Editing a helical minibinder against a bacterial CENP-V/GFA domain

A tryptophan on one of the target's strands marked this binding site, together with a tyrosine on a helix and a spread of aspartates and glutamates, many of them in loops. The target was a bacterial CENP-V/GFA domain-containing protein, and the binder was a 65-residue minibinder with three helices. Every structure and binding effect here came from a prediction model, so each is presumably a reasonable guess, but none was measured.

Target sequence: MTIDTTGKYWVGTHPLDIKAYLRAYVEGMPISAFRLAQCSCSSVDFRVEADADEGCVRRSCARCSTAHFVCDSEEYSAEAELKPWRCKCRSDQANIGVGFSLHDSGDVRWLYVGLRCRKCGTLGCIADWQVKYAPSGHLQDAV

Starting binder: QKITMEELMERTFRRFRKLLEKAGNPTPEQVEAIIERRADHFSRRFPGKEAIAIRRLQRFYKLLQ

Backbone model:
């Protein structure tokens, strides 16, 4: 579980390396909680669609095809223009992890959707958005 | 690759125009609802900017008239 930071892109060897990447990526709002996305079939490998401008991310399990909107994405999906994510190495499969910046109440202030490419391990943040409502702590269980 | 506020506003105008097209001849109430929703979406990326986005979308709509 070590991130290689020597190249143009950071590379992780394990899905949990997304957490360390997001902590280094984020400025100003510390990440105090993290969740790795896992399908009900136990797979951690997904195809991903996103509209970063709208703050909308949908994962589809690479093993069983079950689809899920990450956190509160579904509420914003009607007008979203979701585009398939593809790594520069051409893989379309990734691990997904979400970092949360929390208010003292435990409500979510901001969330960051990070990916690790399943093939080459390239780490990145594909979308991030504010959560403007409360209660919102339950979003940590909706990754 | 962080988008700037002006870049997102340009994309917001484009999406607003598409929504108006889909609505056909929307009533003033329908237009205002679309504006409010687009401004809410915009503020998820740029906190505290909902009122500014509403005013800019309203001005943009008047220029389309």
């Amino acid at each position: 579980m070590t991130i290689d930071t020597t190249g143009k892109y950071w590379v992780g060897t394990h899905p949990l390396d997304i957490k360390a990447y997001l902590r280094a990526y984020v400025e100003g709002m510390p990440i105090s909680a993290f969740r790795l996305a896992q399908c009900s079939c136990s797979s951690v490998d997904f195809r991903v669609e996103a509209d970063a401008d709208e703050g909308c991310v949908r994962r589809s399990c690479a093993r069983c095809s079950t689809a899920h909107f990450v956190c509160d994405s579904e509420e914003y999906s009607a007008e979203a223009e979701l585009k398939p994510w593809r790594c520069k190495c051409r893989s379309d499969q990734a691990n997904i992890g979400v970092g949360f910046s929390l208010h003292d109440s435990g409500d979510v202030r901001w969330l960051y959707v990070g990916l690790r490419c399943r093939k080459c391990g390239t780490l990145g943040c594909i979308a991030d958005w504010q959560v403007k409502y409360a209660p919102s702590g339950h979003l940590q269980d909706a990754v | 690759q962080k988008i700037t506020m002006e870049e997102l506003m340009e994309r917001t105008f484009r999406r607003f125009r598409k929504l108006l097209e889909k609505a056909g001849n929307p009533t003033p109430e329908q237009v205002e609802a679309i504006i409010e929703r687009r401004a809410d979406h915009f503020s998820r990326r740029f906190p505290g900017k909902e009122a500014i986005a509403i005013r800019r979308l309203q001005r943009f709509y008047k220029l389309l008239q």

The binder faced the site mainly with its first two helices. Each mutant was built on the best design so far and compared with it, and all edits refer to binder positions.

Mutant 1. Q1N+I3P was neither favored nor disfavored by the calculation, and the starting design stayed. Both edits lay in the binder's N-terminal loop. Position 1 made no lasting target contact as glutamine or asparagine, and proline, like isoleucine, only grazed the target's Asp53. A salt bridge appeared between binder Arg14 and target Glu81, with no evident benefit.

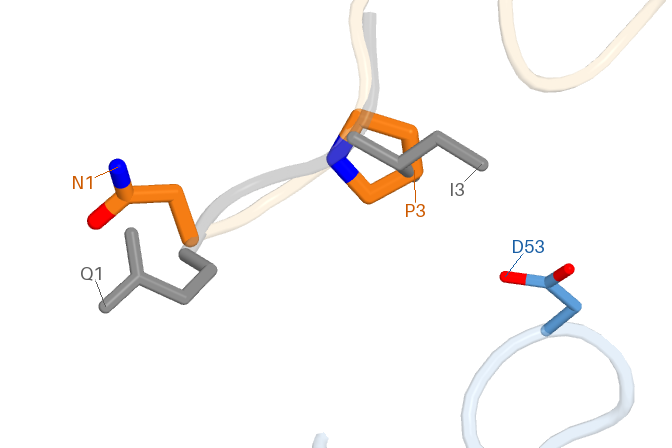
Q1N+I3P near target Asp53, with old side chains in gray, new ones in orange and target residues in blue, as in all the close-ups. In every panel, a dashed line is a polar contact in that particular model; the text follows the consensus of the predictions, so the two can differ.

Mutant 2. R15E+R44T was strongly disfavored and could not be placed reliably on the target. Arg15, in the binder's first helix, had formed salt bridges with target Asp51 and Glu54, which a glutamate would be expected to repel. Arg44, in the second helix, had lain against target Gly55, Tyr76 and Trp129, paired with Asp72 and hydrogen-bonded to the backbone of Glu54 and Gly55. Threonine is too short for that reach. Either edit might have been enough to do the damage.

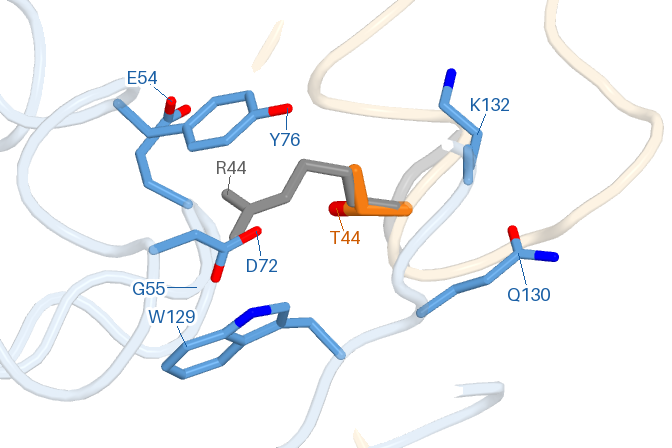
R44T laid onto the earlier design's pose, with target residues including Asp72, Tyr76 and Trp129.

Mutant 3. R44L+R45A was expected to be a much weaker binder, and its position on the target was uncertain. The binder's Arg45 had hydrogen-bonded to the backbone of target Ala52 and Asp128, so both of these neighboring arginines had engaged the target's main chain. Leucine and alanine side chains can neither donate hydrogen bonds nor offset negative charge, which plausibly explained the loss, although the two edits could not be separated.

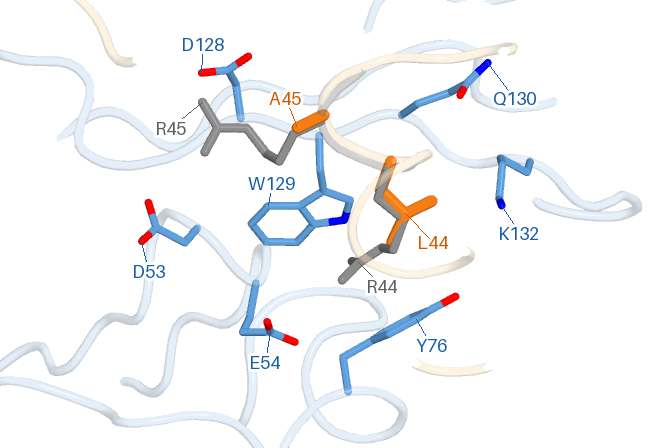
R44L+R45A overlaid on the earlier design's pose, near target Glu54, Tyr76, Asp128 and Trp129.

Mutant 4. Q1N alone left predicted binding about the same and was not kept. It shortened an amide side chain by one carbon at the tip of the binder, where neither residue held on to the target.

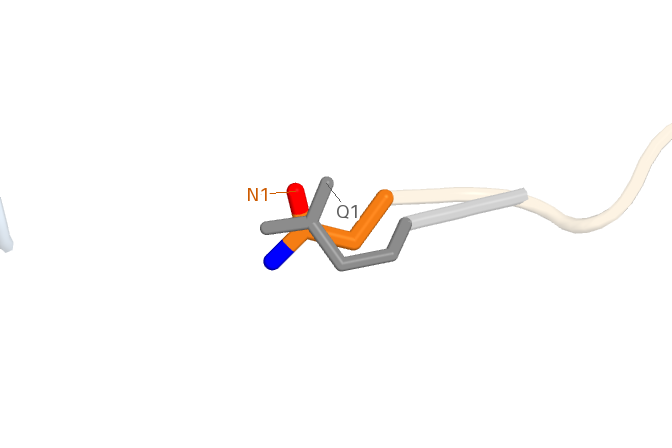
Q1N, with no target residue close enough to be drawn.

Mutant 5. K2Y+R11K was disfavored by the calculation. The binder's Lys2 had rested against target Tyr25, whereas tyrosine found no steady partner. In the first helix, Lys11 preserved both the packing and the salt bridge that Arg11 had made with target Asp53, and binder Arg14 again reached target Glu81. Losing a positive charge at position 2 or the guanidinium group at position 11 could have mattered, but the contacts did not settle which.

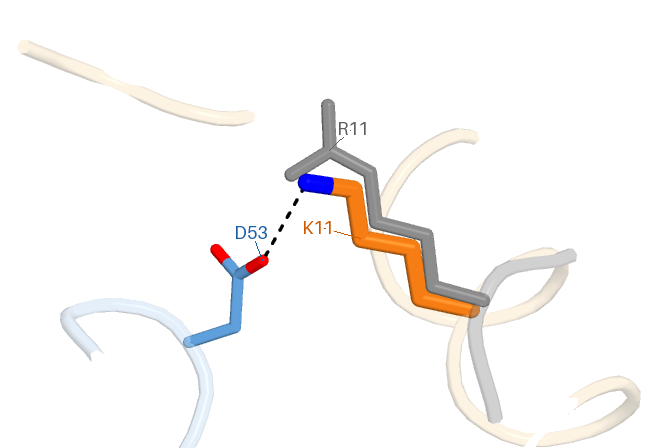
R11K beside target Asp53.

Mutant 6. R14A+I34L was expected to be a stronger binder and became the best design so far. Position 14, in the binder's first helix, had no persistent target contact before or after. In the second helix, Leu34 just brushed target Glu79, where isoleucine had made no steady contact. So light a touch hardly explained the gain. Alanine and leucine both suit helices well, so the pair may have steadied the binder's own fold.

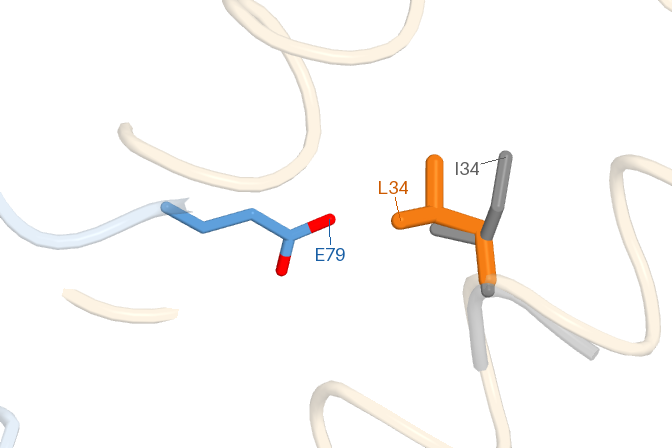
I34L beside target Glu79.

Mutant 7. R11W+K18A was heavily disfavored, and no dependable complex emerged. Along the binder's first helix, Arg11 had paired with target Asp53 and Lys18 with target Glu81. A bulky neutral ring and a methyl group can replace neither salt bridge. The result suggested that this helix needed positive charge opposite the acidic loops, without showing which position mattered more.

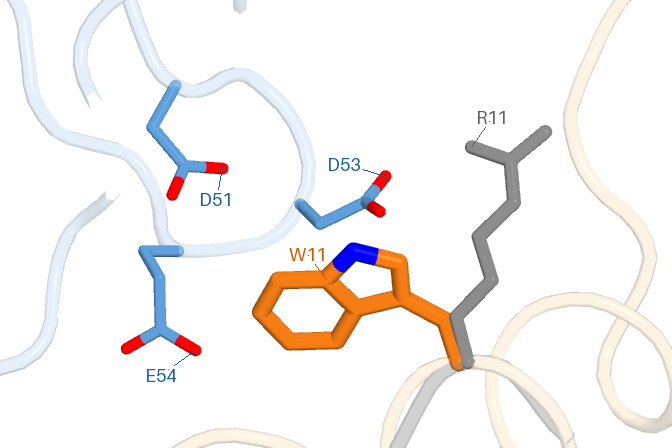
R11W superimposed on the earlier design's pose, near target Asp51, Asp53 and Glu54.

Mutant 8. Q1N, now added to R14A+I34L, made no appreciable difference to the calculation and was set aside. The binder's first residue still had no regular partner on the target.

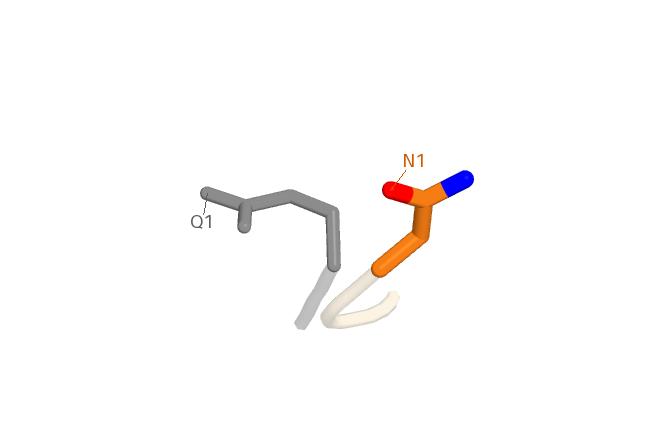
Q1N at the binder's N-terminus, with no target residue near enough to show.

Mutant 9. H41R was favored by the calculation and was carried forward with R14A+I34L. In the binder's second helix, His41 had packed against target Glu54 and Tyr76 and hydrogen-bonded to Glu54. Arginine kept the packing and turned the hydrogen bond into a salt bridge, while binder Arg44 lost its packing against target Gly55. Histidine is mostly uncharged at neutral pH, so the gain plausibly came from adding a full charge while retaining a flat, hydrogen-bonding group beside the tyrosine.

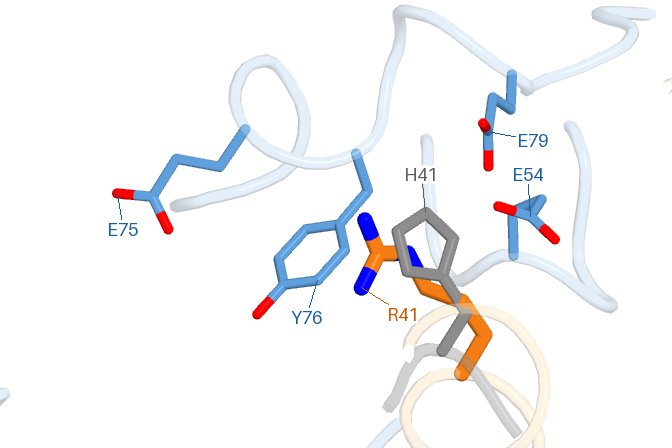
H41R among target Glu54, Glu75, Tyr76 and Glu79.

Mutant 10. R44G was expected to bind far more weakly. The binder's Gly44 retained the main-chain hydrogen bond with target Gln130, but the side-chain contacts with target Glu54, Gly55, Asp72, Tyr76 and Trp129 vanished. The surroundings shifted too: binder Arg37 moved its packing from target Glu79 toward Glu75 and Tyr76, and binder Arg38 lost its salt bridge to Glu79. This single edit showed the importance of Arg44, presumably as an anchor, though glycine may also have loosened the helix.

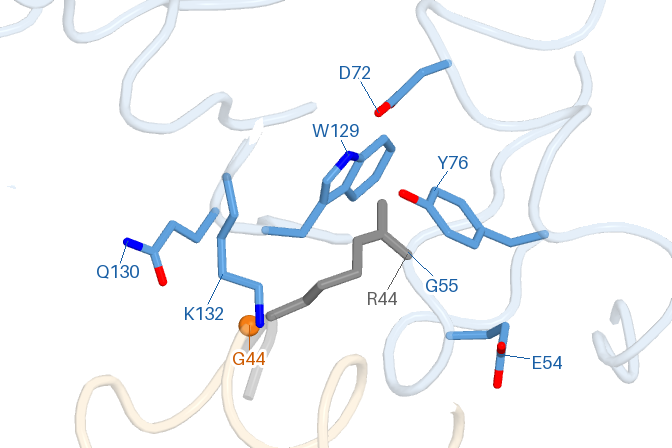
R44G with target residues including Asp72, Tyr76, Trp129 and Gln130.

Mutant 11. The calculation strongly disfavored R44I+P47L and gave it no trustworthy binding arrangement. Isoleucine offered hydrophobic bulk but none of the polar bonds of the binder's Arg44. Pro47, in the loop after the second helix, had sat against target Trp110 and Gln130, and leucine may have changed both that fit and the loop's shape. Since losing Arg44 alone had already been so costly, little could be concluded about the proline.

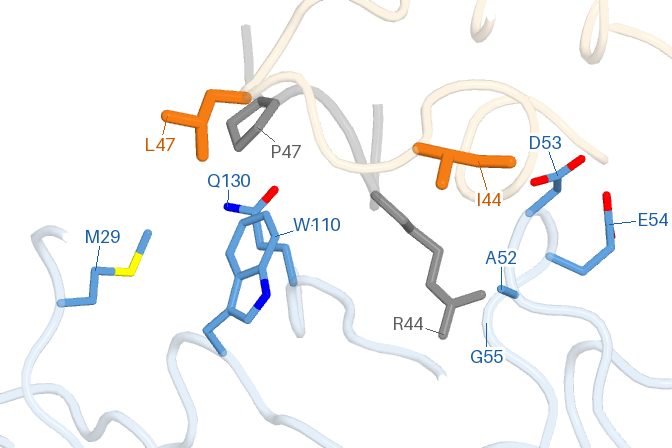
R44I+P47L placed on the earlier design's pose, near target Glu54, Gly55, Trp110 and Gln130.

Mutant 12. R45Y+P47I was expected to be a much weaker binder, again without a well-defined complex. This time the binder's Arg44 remained. Tyrosine replaced the arginine that had bonded to the backbone of target Ala52 and Asp128, and isoleucine replaced the compact ring lying on target Trp110. A rigid aromatic group might have crowded the site, or the loop might have needed proline's constrained backbone.

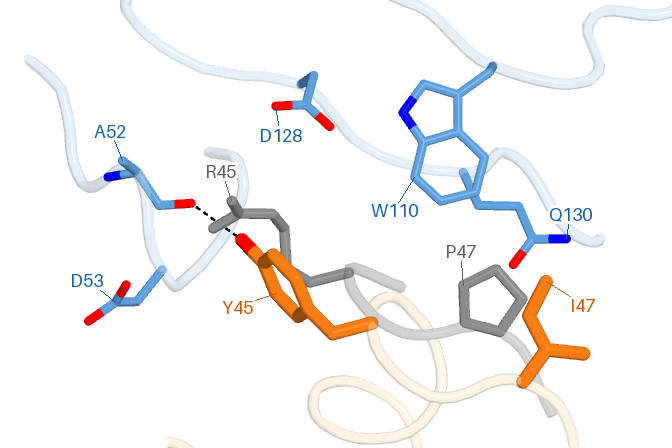
R45Y+P47I near target Ala52, Asp53, Trp110, Asp128 and Gln130.

Mutant 13. R45L came out about level with the best design so far and was not adopted. The binder's Leu45 gave up the hydrogen bonds to the target backbone and leaned on target Asp53 instead. Meanwhile, binder Lys2 left target Tyr25 for a salt bridge with Asp128, perhaps compensating. Arg45 was therefore replaceable, at least by leucine, so the loss of its hydrogen bonds alone was unlikely to explain mutants 3 and 12.

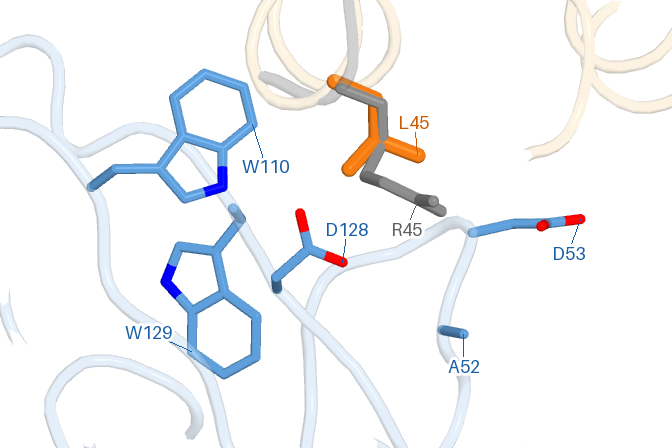
R45L near target Ala52, Asp53, Asp128 and Trp129.

Mutant 14. R41K was sharply disfavored, and the model could not settle on how it bound. Lysine kept the positive charge with which the binder's Arg41 had met target Glu54, but lacked its flat guanidinium group. Because histidine had also been accommodated here, a planar, hydrogen-bonding group against target Glu54 and Tyr76 seemed to matter more than charge alone.

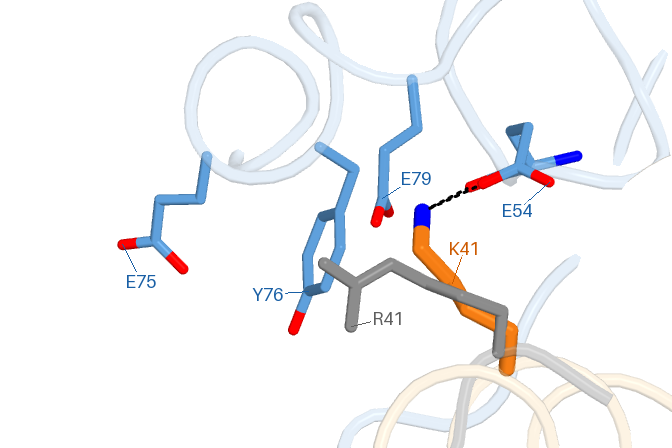
R41K with target Glu54, Glu75, Tyr76 and Glu79.

Mutant 15. R41M was likewise expected to be a far weaker binder. Methionine still packed against target Glu54 and Tyr76, but could not form the salt bridge. Binder Arg44 also lost its hydrogen bond to the backbone of target Gly55, and binder Arg37 its packing on target Glu79. Filling the space was apparently insufficient, just as supplying charge had been.

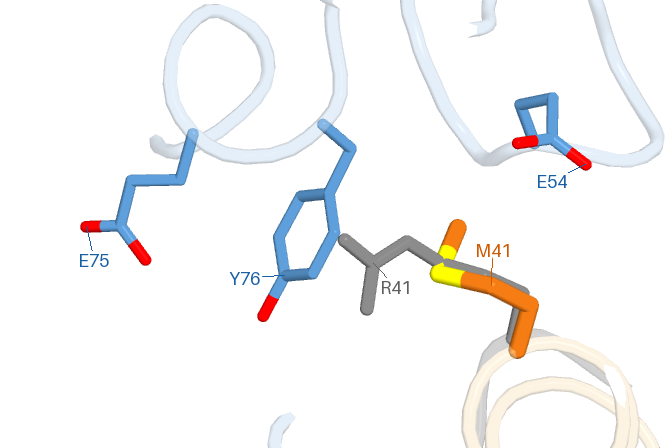
R41M beside target Glu54, Glu75 and Tyr76.

Mutant 16. R15E+R44W was strongly disfavored by the calculation, with no reliable placement on the target. Tryptophan might in principle stack with target Tyr76 or Trp129, but it cannot form the salt bridge that the binder's Arg44 made with target Asp72. Glutamate at binder position 15 again put a negative charge where arginine had faced target Asp51 and Glu54. As in mutant 2, the cost of that reversal could not be isolated.

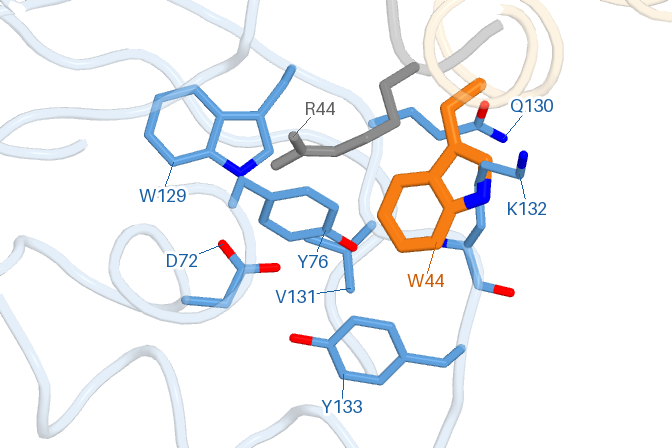
R44W laid over the earlier design's pose, with target residues including Asp72, Tyr76 and Trp129.

Mutant 17. Q1N+I3P, now on top of R14A+I34L+H41R, was favored and became the best design so far. The binder's Asn1 had no steady partner, Pro3 only skimmed target Asp53, and Lys2 lost its packing on target Tyr25. These contacts did not explain the gain. Proline may have restrained the N-terminal loop, but the same pair had been neutral in mutant 1, so any benefit appeared to depend on the rest of the design.

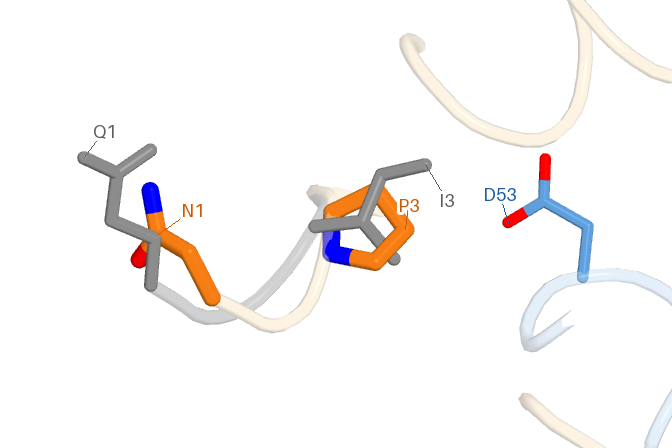
Q1N+I3P near target Asp53.

The best design overall carried Q1N+I3P+R14A+I34L+H41R and was expected to be a much stronger binder than the start, with a confidently predicted interface.

Final binder: NKPTMEELMERTFARFRKLLEKAGNPTPEQVEALIERRADRFSRRFPGKEAIAIRRLQRFYKLLQ

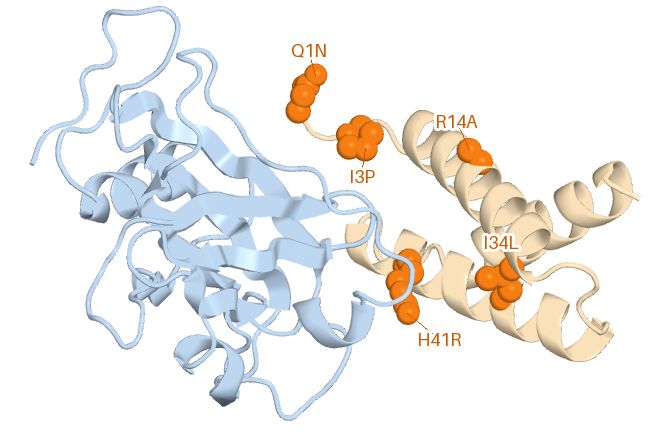
The whole final complex, with the target in pale blue, the binder in pale orange and the side chains that differ from the start as orange spheres.

For this target, the predictions favored a positively charged helical face built around binder Arg41 and Arg44. Arg44 joined the target's Asp72, its Tyr76 and Trp129 rings and the backbone of Glu54 and Gly55, and every mutant lacking it was strongly disfavored. Position 41 appeared to need a planar hydrogen-bond donor against target Glu54 and Tyr76, with arginine preferred to histidine.

Around this center, the favored design kept binder Arg11, Arg15, Lys18, Arg37 and Arg38 opposite the target's Asp51, Asp53, Glu54, Glu79 and Glu81, and binder Pro47 against target Trp110. Binder Asp40, Ser43 and Glu50 met the target's Lys132. These positions were edited only in combination or not at all, so their individual worth remained uncertain. Position 45 accepted leucine as well as arginine, and position 1 mattered little by itself.

The predictions argued against replacing Arg44 and against lysine or methionine at position 41. More tentatively, they also argued against removing or reversing the positive charges that faced the acidic loops, and against exchanging Pro47 for a branched side chain.